# Nanobody mutants against a FeoA family protein

Target, a FeoA family protein from Eubacteriales: MLILKTLTDIPVKNTATVEDLLFNGNLRERMLALGVTRGASIKVVRKGPKGNLTIYNIRGTKIALRSEESNLIIVSDN

Starting nanobody (both chains are numbered sequentially): EVQLVESGGGVVQPGGSLRLSCVASRIDFSRSWMAWYRQTPGNQRDWLATIKDDGDTEYADSVKGRFTVSRDNAKNTVYLQMNSLRPEDTALYYCRDLRIDYWGQGTLVTVSS

Predicted complex (target, then binder):
């Protein structure tokens, strides 16, 4: 059984697989262009200094996302 | 046979309200994440709102403050309360089970004076 989480729920140094994106329009297209696509593996690298940004690695690229963005990325644990 | 059946759509004047229902059968509804989408002809389905199994919600900016998603696990039903409706809210509205990636058939909402 598939257990869904948001990317925000994944601990630092852990990896998750993208299952869906809850974005529309230009923001959705920007996420897709960054490689945040269904089936992609994302590693949580570290939290930012203020705690509302988190650094992720997807396909060798580091991407900073706010929690309001990470909450809209549906994932499953690896 | 999984079923998701939307209802409650109709014609309403601008500024009006509607409450949509989506009744699920043959799914593990208490563990489900349910979402509402809408679609106009020739366009992709736009995400509107999600409600997790624990009751946490998220909303698209375009509907935040006007739409409220809720669930009743005893009735296997998810609701979308739509207030302050505008002509641009005219669309076919779908519910979706995100865990199994299953879509309902949709219910039509028309906002017209």
């Amino acid at each position: 059984m598939l257990i869904l989480k948001t990317l925000t729920d994944i601990p630092v140094k852990n990896t998750a697989t993208v299952e869906d994106l809850l974005f529309n329009g230009n923001l959705r297209e920007r996420m897709l262009a960054l490689g945040v696509t269904r089936g992609a593996s994302i590693k949580v690298v570290r939290k930012g200094p203020k705690g509302n940004l988190t650094i992720y690695n997807i396909r060798g690229t580091k991407i900073a996302l706010r929690s309001e963005e990470s909450n809209l990325i549906i994932v499953s644990d690896n | 046979e999984v079923q998701l059946v939307e209802s409650g759509g109709g014609v309403v004047q601008p500024g009006g309200s509607l409450r949509l229902s989506c009744v699920a059968s043959r799914i593990d509804f208490s563990r489900s994440w349910m979402a509402w989408y809408r679609q106009t002809p020739g366009n992709q389905r736009d995400w509107l709102a999600t409600i997790k199994d624990d009751g946490d919600t998220e909303y698209a900016d375009s509907v935040k403050g006007r739409f409220t998603v809720s669930r009743d696990n005893a009735k296997n039903t998810v609701y979308l309360q739509m207030n302050s409706l505008r002509p641009e809210d005219t669309a076919l509205y779908y519910c979706r089970d995100l865990r199994i990636d299953y879509w309902g058939q949709g219910t039509l909402v028309t906002v017209s004076s």

All structures and outcomes here came from computer prediction, and none was measured in a laboratory.

## The CDR1 and CDR2 side

The first mutant was W33D/T50S/D101R. In the starting nanobody, Trp33 lay against target Leu4, Lys5, Thr6 and Ile74, Thr50 grazed target Leu22, and Asp101 formed a salt bridge with target Arg38. Computed binding went down sharply, and the nanobody could not be placed reliably. Losing an aromatic surface and setting one arginine opposite another were both plausible causes.

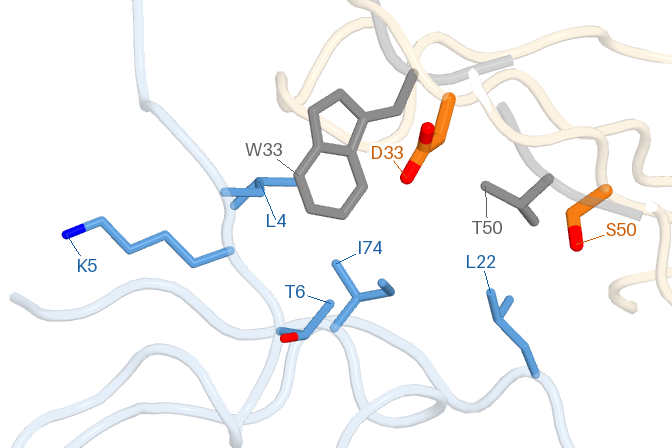
W33D and T50S near target Leu4, Lys5, Thr6, Leu22 and Ile74, with old side chains in gray, new ones in orange and target residues in blue. Only one of the repeated predictions is pictured each time, with dashes for its possible hydrogen bonds; the text follows the consensus of the predictions, so the two can differ.

R31K/T50S/E58S changed Thr50 along with Arg31, which touched target Met1, and Glu58, which rested on target Leu72. It scored far below the running best, still the starting design, and had no dependable pose. Each replacement was smaller, so lost contact surface may have added up.

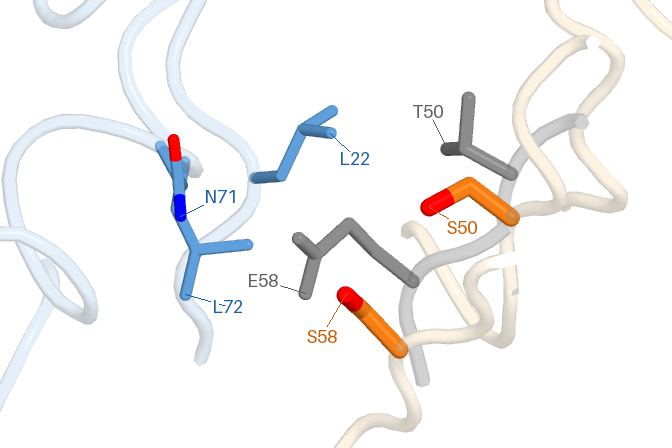
E58S and T50S beside target Leu22, Asn71 and Leu72.

## CDR3 and the target's Leu4 patch

L98D replaced a CDR3 leucine that only brushed target Leu4. Predicted affinity decreased steeply, leaving no clear binding mode. Light as that contact was, a carboxylate probably suited the spot poorly, with target leucines and the acidic Asp20 nearby.

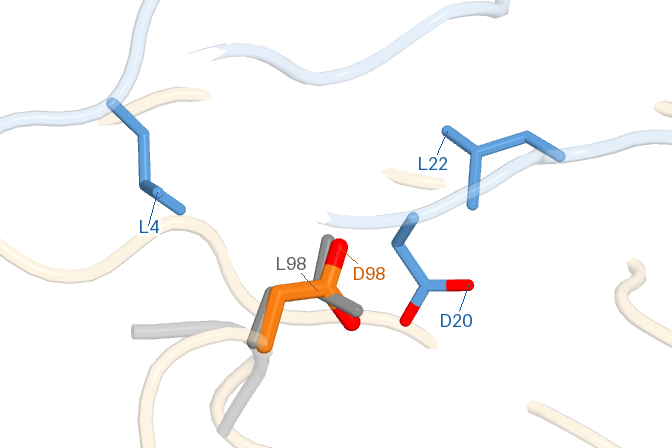
L98D overlaid on the earlier pose, with target Leu4, Asp20 and Leu22.

W33S/R96Y/L98N altered Trp33 and Leu98, both next to target Leu4, and Arg96, which paired with target Asp20 while sitting close to the like charge of target Arg38. The mutant was predicted to bind much more weakly, and its position was uncertain. It gave up nonpolar surface and a salt bridge together, so the causes could not be separated.

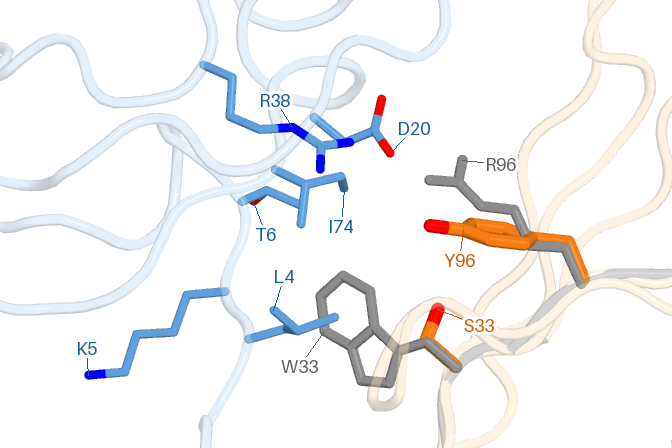
W33S and R96Y overlaid on the earlier pose, with target Leu4, Lys5, Thr6, Asp20, Arg38 and Ile74.

W33S alone removed the indole that covered target Leu4, Lys5, Thr6 and Ile74. This was predicted to destabilize the complex severely, and no trustworthy pose remained. Serine was presumably too small and polar to cover the target's leucine, isoleucine and the aliphatic stem of its lysine.

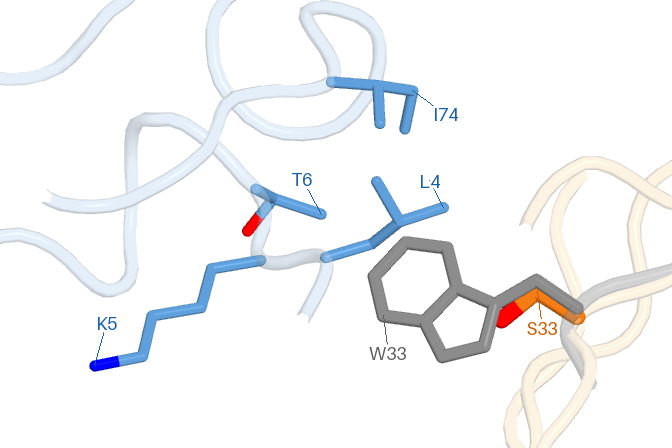
W33S overlaid on the earlier pose, with target Leu4, Lys5, Thr6 and Ile74.

L98R/R99D/D101E rearranged the charges of CDR3. Leu98 had skimmed target Leu4, Arg99 had lightly met target Met1, Leu2 and Leu4, and Asp101 had paired with target Arg38. Computed binding fell a long way, with no settled placement. Glutamate kept the charge at 101, so its extra length or the new charges near nonpolar target residues may have been responsible.

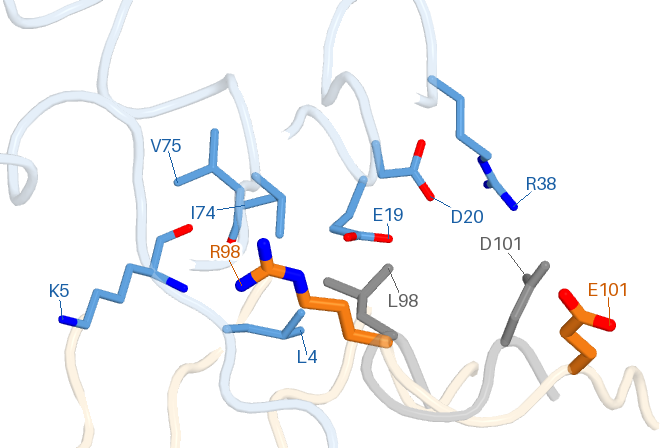
L98R and D101E overlaid on the earlier pose, with target residues including Leu4, Asp20, Arg38 and Ile74.

## The target's N-terminus and charged pair

R99W put tryptophan where arginine had made glancing contact with target Met1, Leu2 and Leu4. It scored far below the running best and yielded no reliable complex. A nonpolar neighborhood was evidently not enough to favor tryptophan, whose rigid ring may not have fitted.

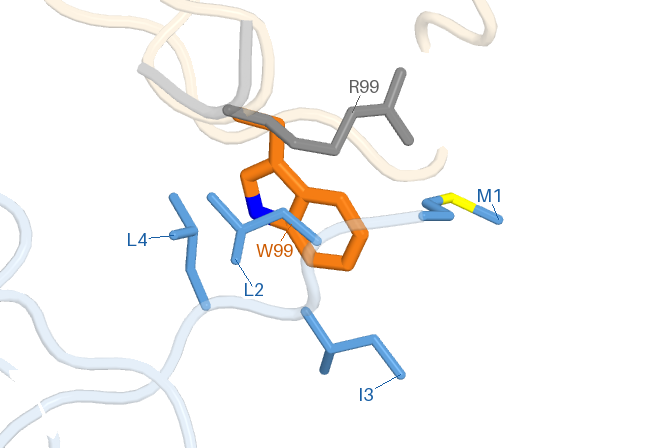
R99W overlaid on the earlier pose, with target Met1, Leu2, Ile3 and Leu4.

R31Y/R99L/D101S replaced the nanobody arginines near target Met1 and the aspartate paired with target Arg38. Predicted affinity decreased greatly, and the pose was unresolved. Serine could not keep the salt bridge, though either of the other mutations could also have mattered.

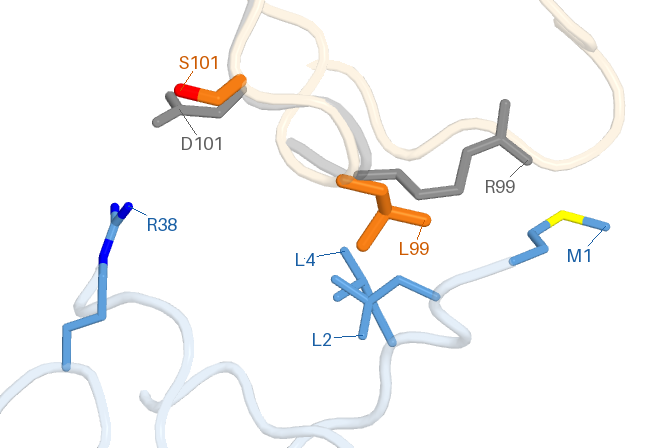
R99L and D101S overlaid on the earlier pose, with target Met1, Leu2, Leu4 and Arg38.

T50L/R96E/L98S changed the light contacts of Thr50 with target Leu22 and of Leu98 with target Leu4, and reversed the charge paired with target Asp20. Much weaker binding was predicted, without a credible pose. Glu96 might have attracted target Arg38, but would also have faced Asp20, and Ser98 offered little nonpolar surface.

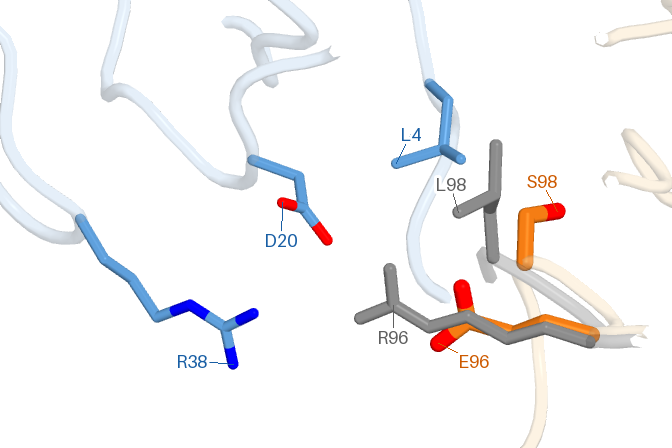
R96E and L98S overlaid on the earlier pose, with target Leu4, Asp20 and Arg38.

## The nonpolar face and the CDR3 salt bridges

W33M/T50E/E58N replaced Trp33 over target Leu4 and Ile74, Thr50 at the edge of target Leu22, and Glu58 on target Leu72. Computed binding dropped heavily, and no orientation was convincing. Flexible methionine may have been a poor substitute for a flat ring, and Glu50 would have brought a charge up to a target leucine.

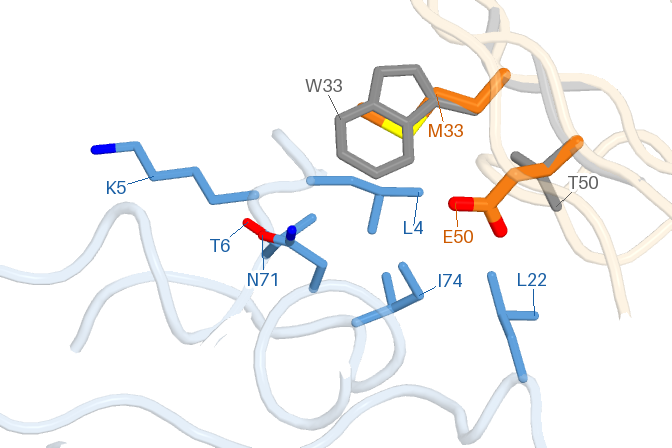
W33M and T50E overlaid on the earlier pose, with target residues including Leu4, Lys5, Leu22 and Ile74.

R96P/R99S/D101G removed the partners of target Asp20 and Arg38, along with the arginine near the target's N-terminus. The set was predicted to destabilize the complex greatly, and placement was again unreliable. Besides losing the salt bridges, CDR3 may have been reshaped by proline and glycine.

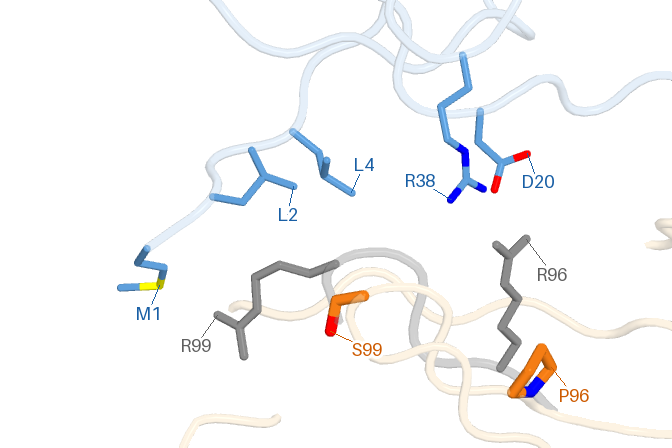
R96P and R99S overlaid on the earlier pose, with target Met1, Leu2, Leu4, Asp20 and Arg38.

K52L/R99E/D101G changed Lys52, which grazed target Thr6 and Asp9, together with Arg99 near target Met1 and Asp101 opposite target Arg38. It scored below the running best, by less than the preceding mutants, and took a different pose. Leu52 now lay against target Arg46 and Ile55. Glu99 met target Gly48, Lys50 and Asn52 and hydrogen-bonded to the backbone from Lys50 to Asn52, while Gly101 had no consistent partner. These contacts apparently did not make up for the original site.

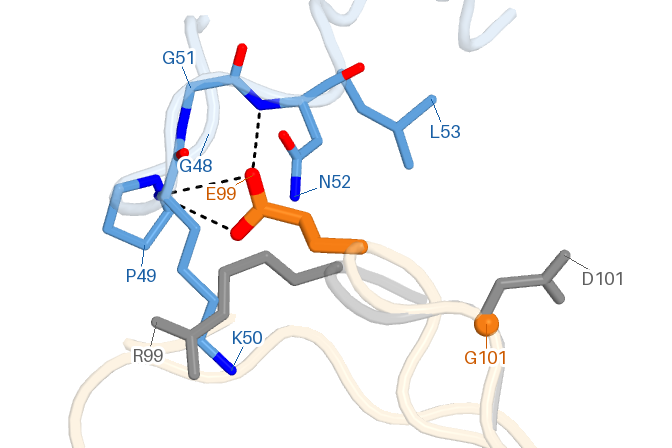
R99E and D101G by target residues Gly48 to Leu53, with the old nanobody overlaid on the new pose.

R31H/R96E/D101E altered the contact of Arg31 with target Met1 and the salt bridges of Arg96 and Asp101 to target Asp20 and Arg38. Predicted affinity decreased markedly, with no firm pose. As in the other R96E mutant, repulsion from Asp20 was a reasonable but unisolated explanation. None of the mutations so far was carried forward.

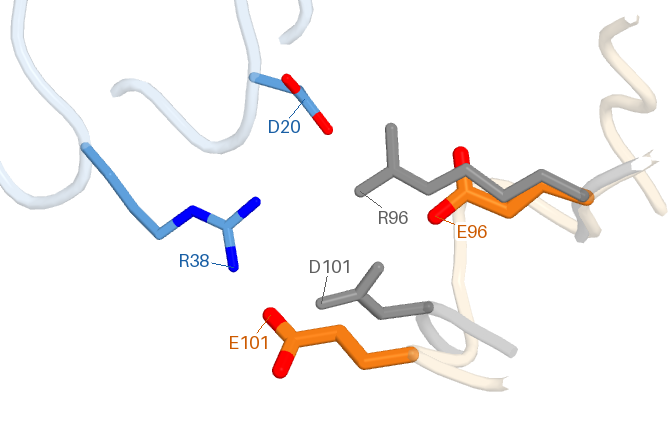
R96E and D101E overlaid on the earlier pose, with target Asp20 and Arg38.

## Around target Leu22, Leu72 and Ile74

T50I/L98F/R99T changed positions that had made only faint contact: Thr50 with target Leu22, Leu98 with target Leu4, and Arg99 with target Met1, Leu2 and Leu4. Computed binding went up, and this mutant became the running best. Ile50 sat against target Leu22, Phe98 reached target Asp20, Leu22 and Ile74, and Thr99 settled on target Met1. Closer contact with largely nonpolar residues probably helped, though no single mutation could be credited.

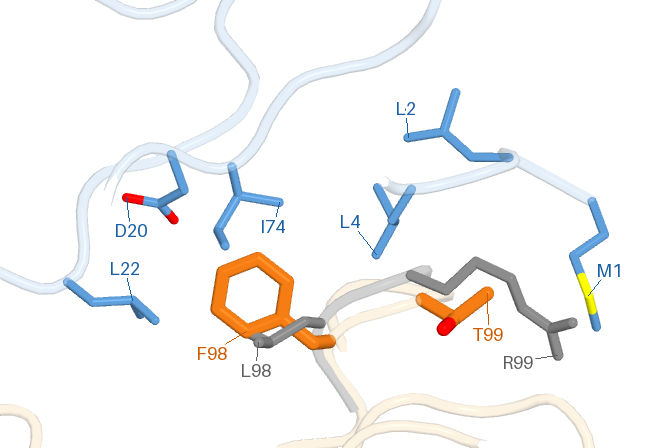
L98F and R99T among target Met1, Leu2, Leu4, Asp20, Leu22 and Ile74.

E58L, made on that background, replaced the glutamate resting on target Leu72. The mutant was predicted to bind more tightly and took over as the running best. Leu58 only brushed target Leu22, Asn71 and Leu72, so closer contact did not explain the gain. Removing a charge from beside the target's leucines may have eased the cost of shedding water there.

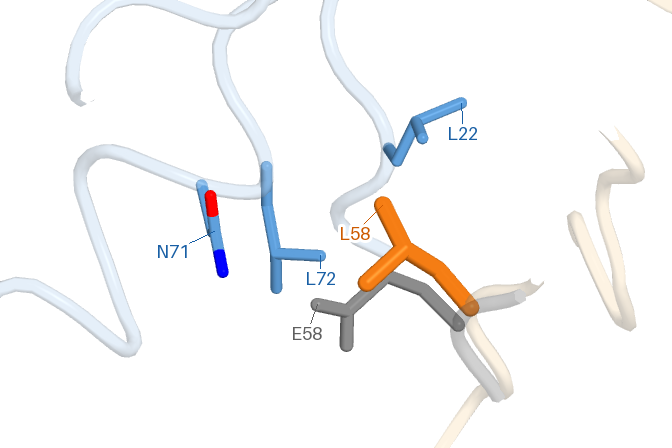
E58L beside target Leu22, Asn71 and Leu72.

W33F/I50T/F98L shrank the ring at 33 and restored the starting residues at 50 and 98. In the running best, Trp33 lay on target Leu4, Lys5 and Ile74, Ile50 on target Leu22, and Phe98 on target Leu4, Asp20, Leu22 and Ile74. Predicted affinity increased, and all three mutations were kept. Phe33 held the same partners as tryptophan and Thr50 stayed against target Leu22, while Leu98 only skimmed target Leu4, Asp20 and Leu22. Elsewhere, nanobody Asp28 gained contact with target Met1, and Leu58 settled onto target Leu72. Smaller side chains may have let the surfaces seat better together; in any case, Ile50 and Phe98 were not essential here.

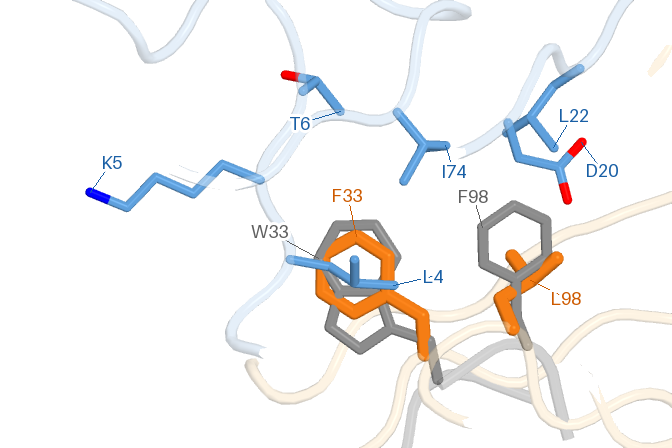
W33F and F98L with target Leu4, Lys5, Thr6, Asp20, Leu22 and Ile74.

## What the predictions favor for this target

That last mutant was the best overall. It differed from the start by W33F/E58L/R99T, scored far above it and had a confidently predicted interface.

Final nanobody: EVQLVESGGGVVQPGGSLRLSCVASRIDFSRSFMAWYRQTPGNQRDWLATIKDDGDTLYADSVKGRFTVSRDNAKNTVYLQMNSLRPEDTALYYCRDLTIDYWGQGTLVTVSS

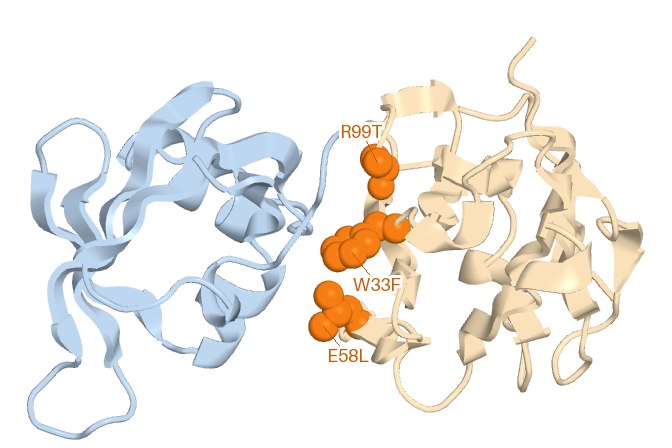
The final complex, with the target in pale blue, the nanobody in pale orange and side chains that differ from the start as orange spheres.

The predictions favored covering the target's nonpolar residues with side chains of fitting size. That meant an aromatic ring at nanobody position 33 over target Leu4, Lys5 and Ile74, leucine at 58 by target Leu72, and leucine or phenylalanine at 98. Threonine or isoleucine served at 50, against target Leu22. The best designs had a compact threonine at 99, which in the final one joined Asp28 and Arg31 around target Met1. The framework, never mutated, also contributed: Trp47 lay on target Leu22 and Leu72, and its backbone hydrogen-bonded to target Asn24, which nanobody Asp46 also touched.

Every improved design kept Arg96 for target Asp20 and Asp101 for target Arg38. All mutants that changed either scored lower, although neither was changed alone. The clearest things to avoid were serine at 33, aspartate at 98 and tryptophan at 99, each enough by itself to cause a large drop in predicted binding.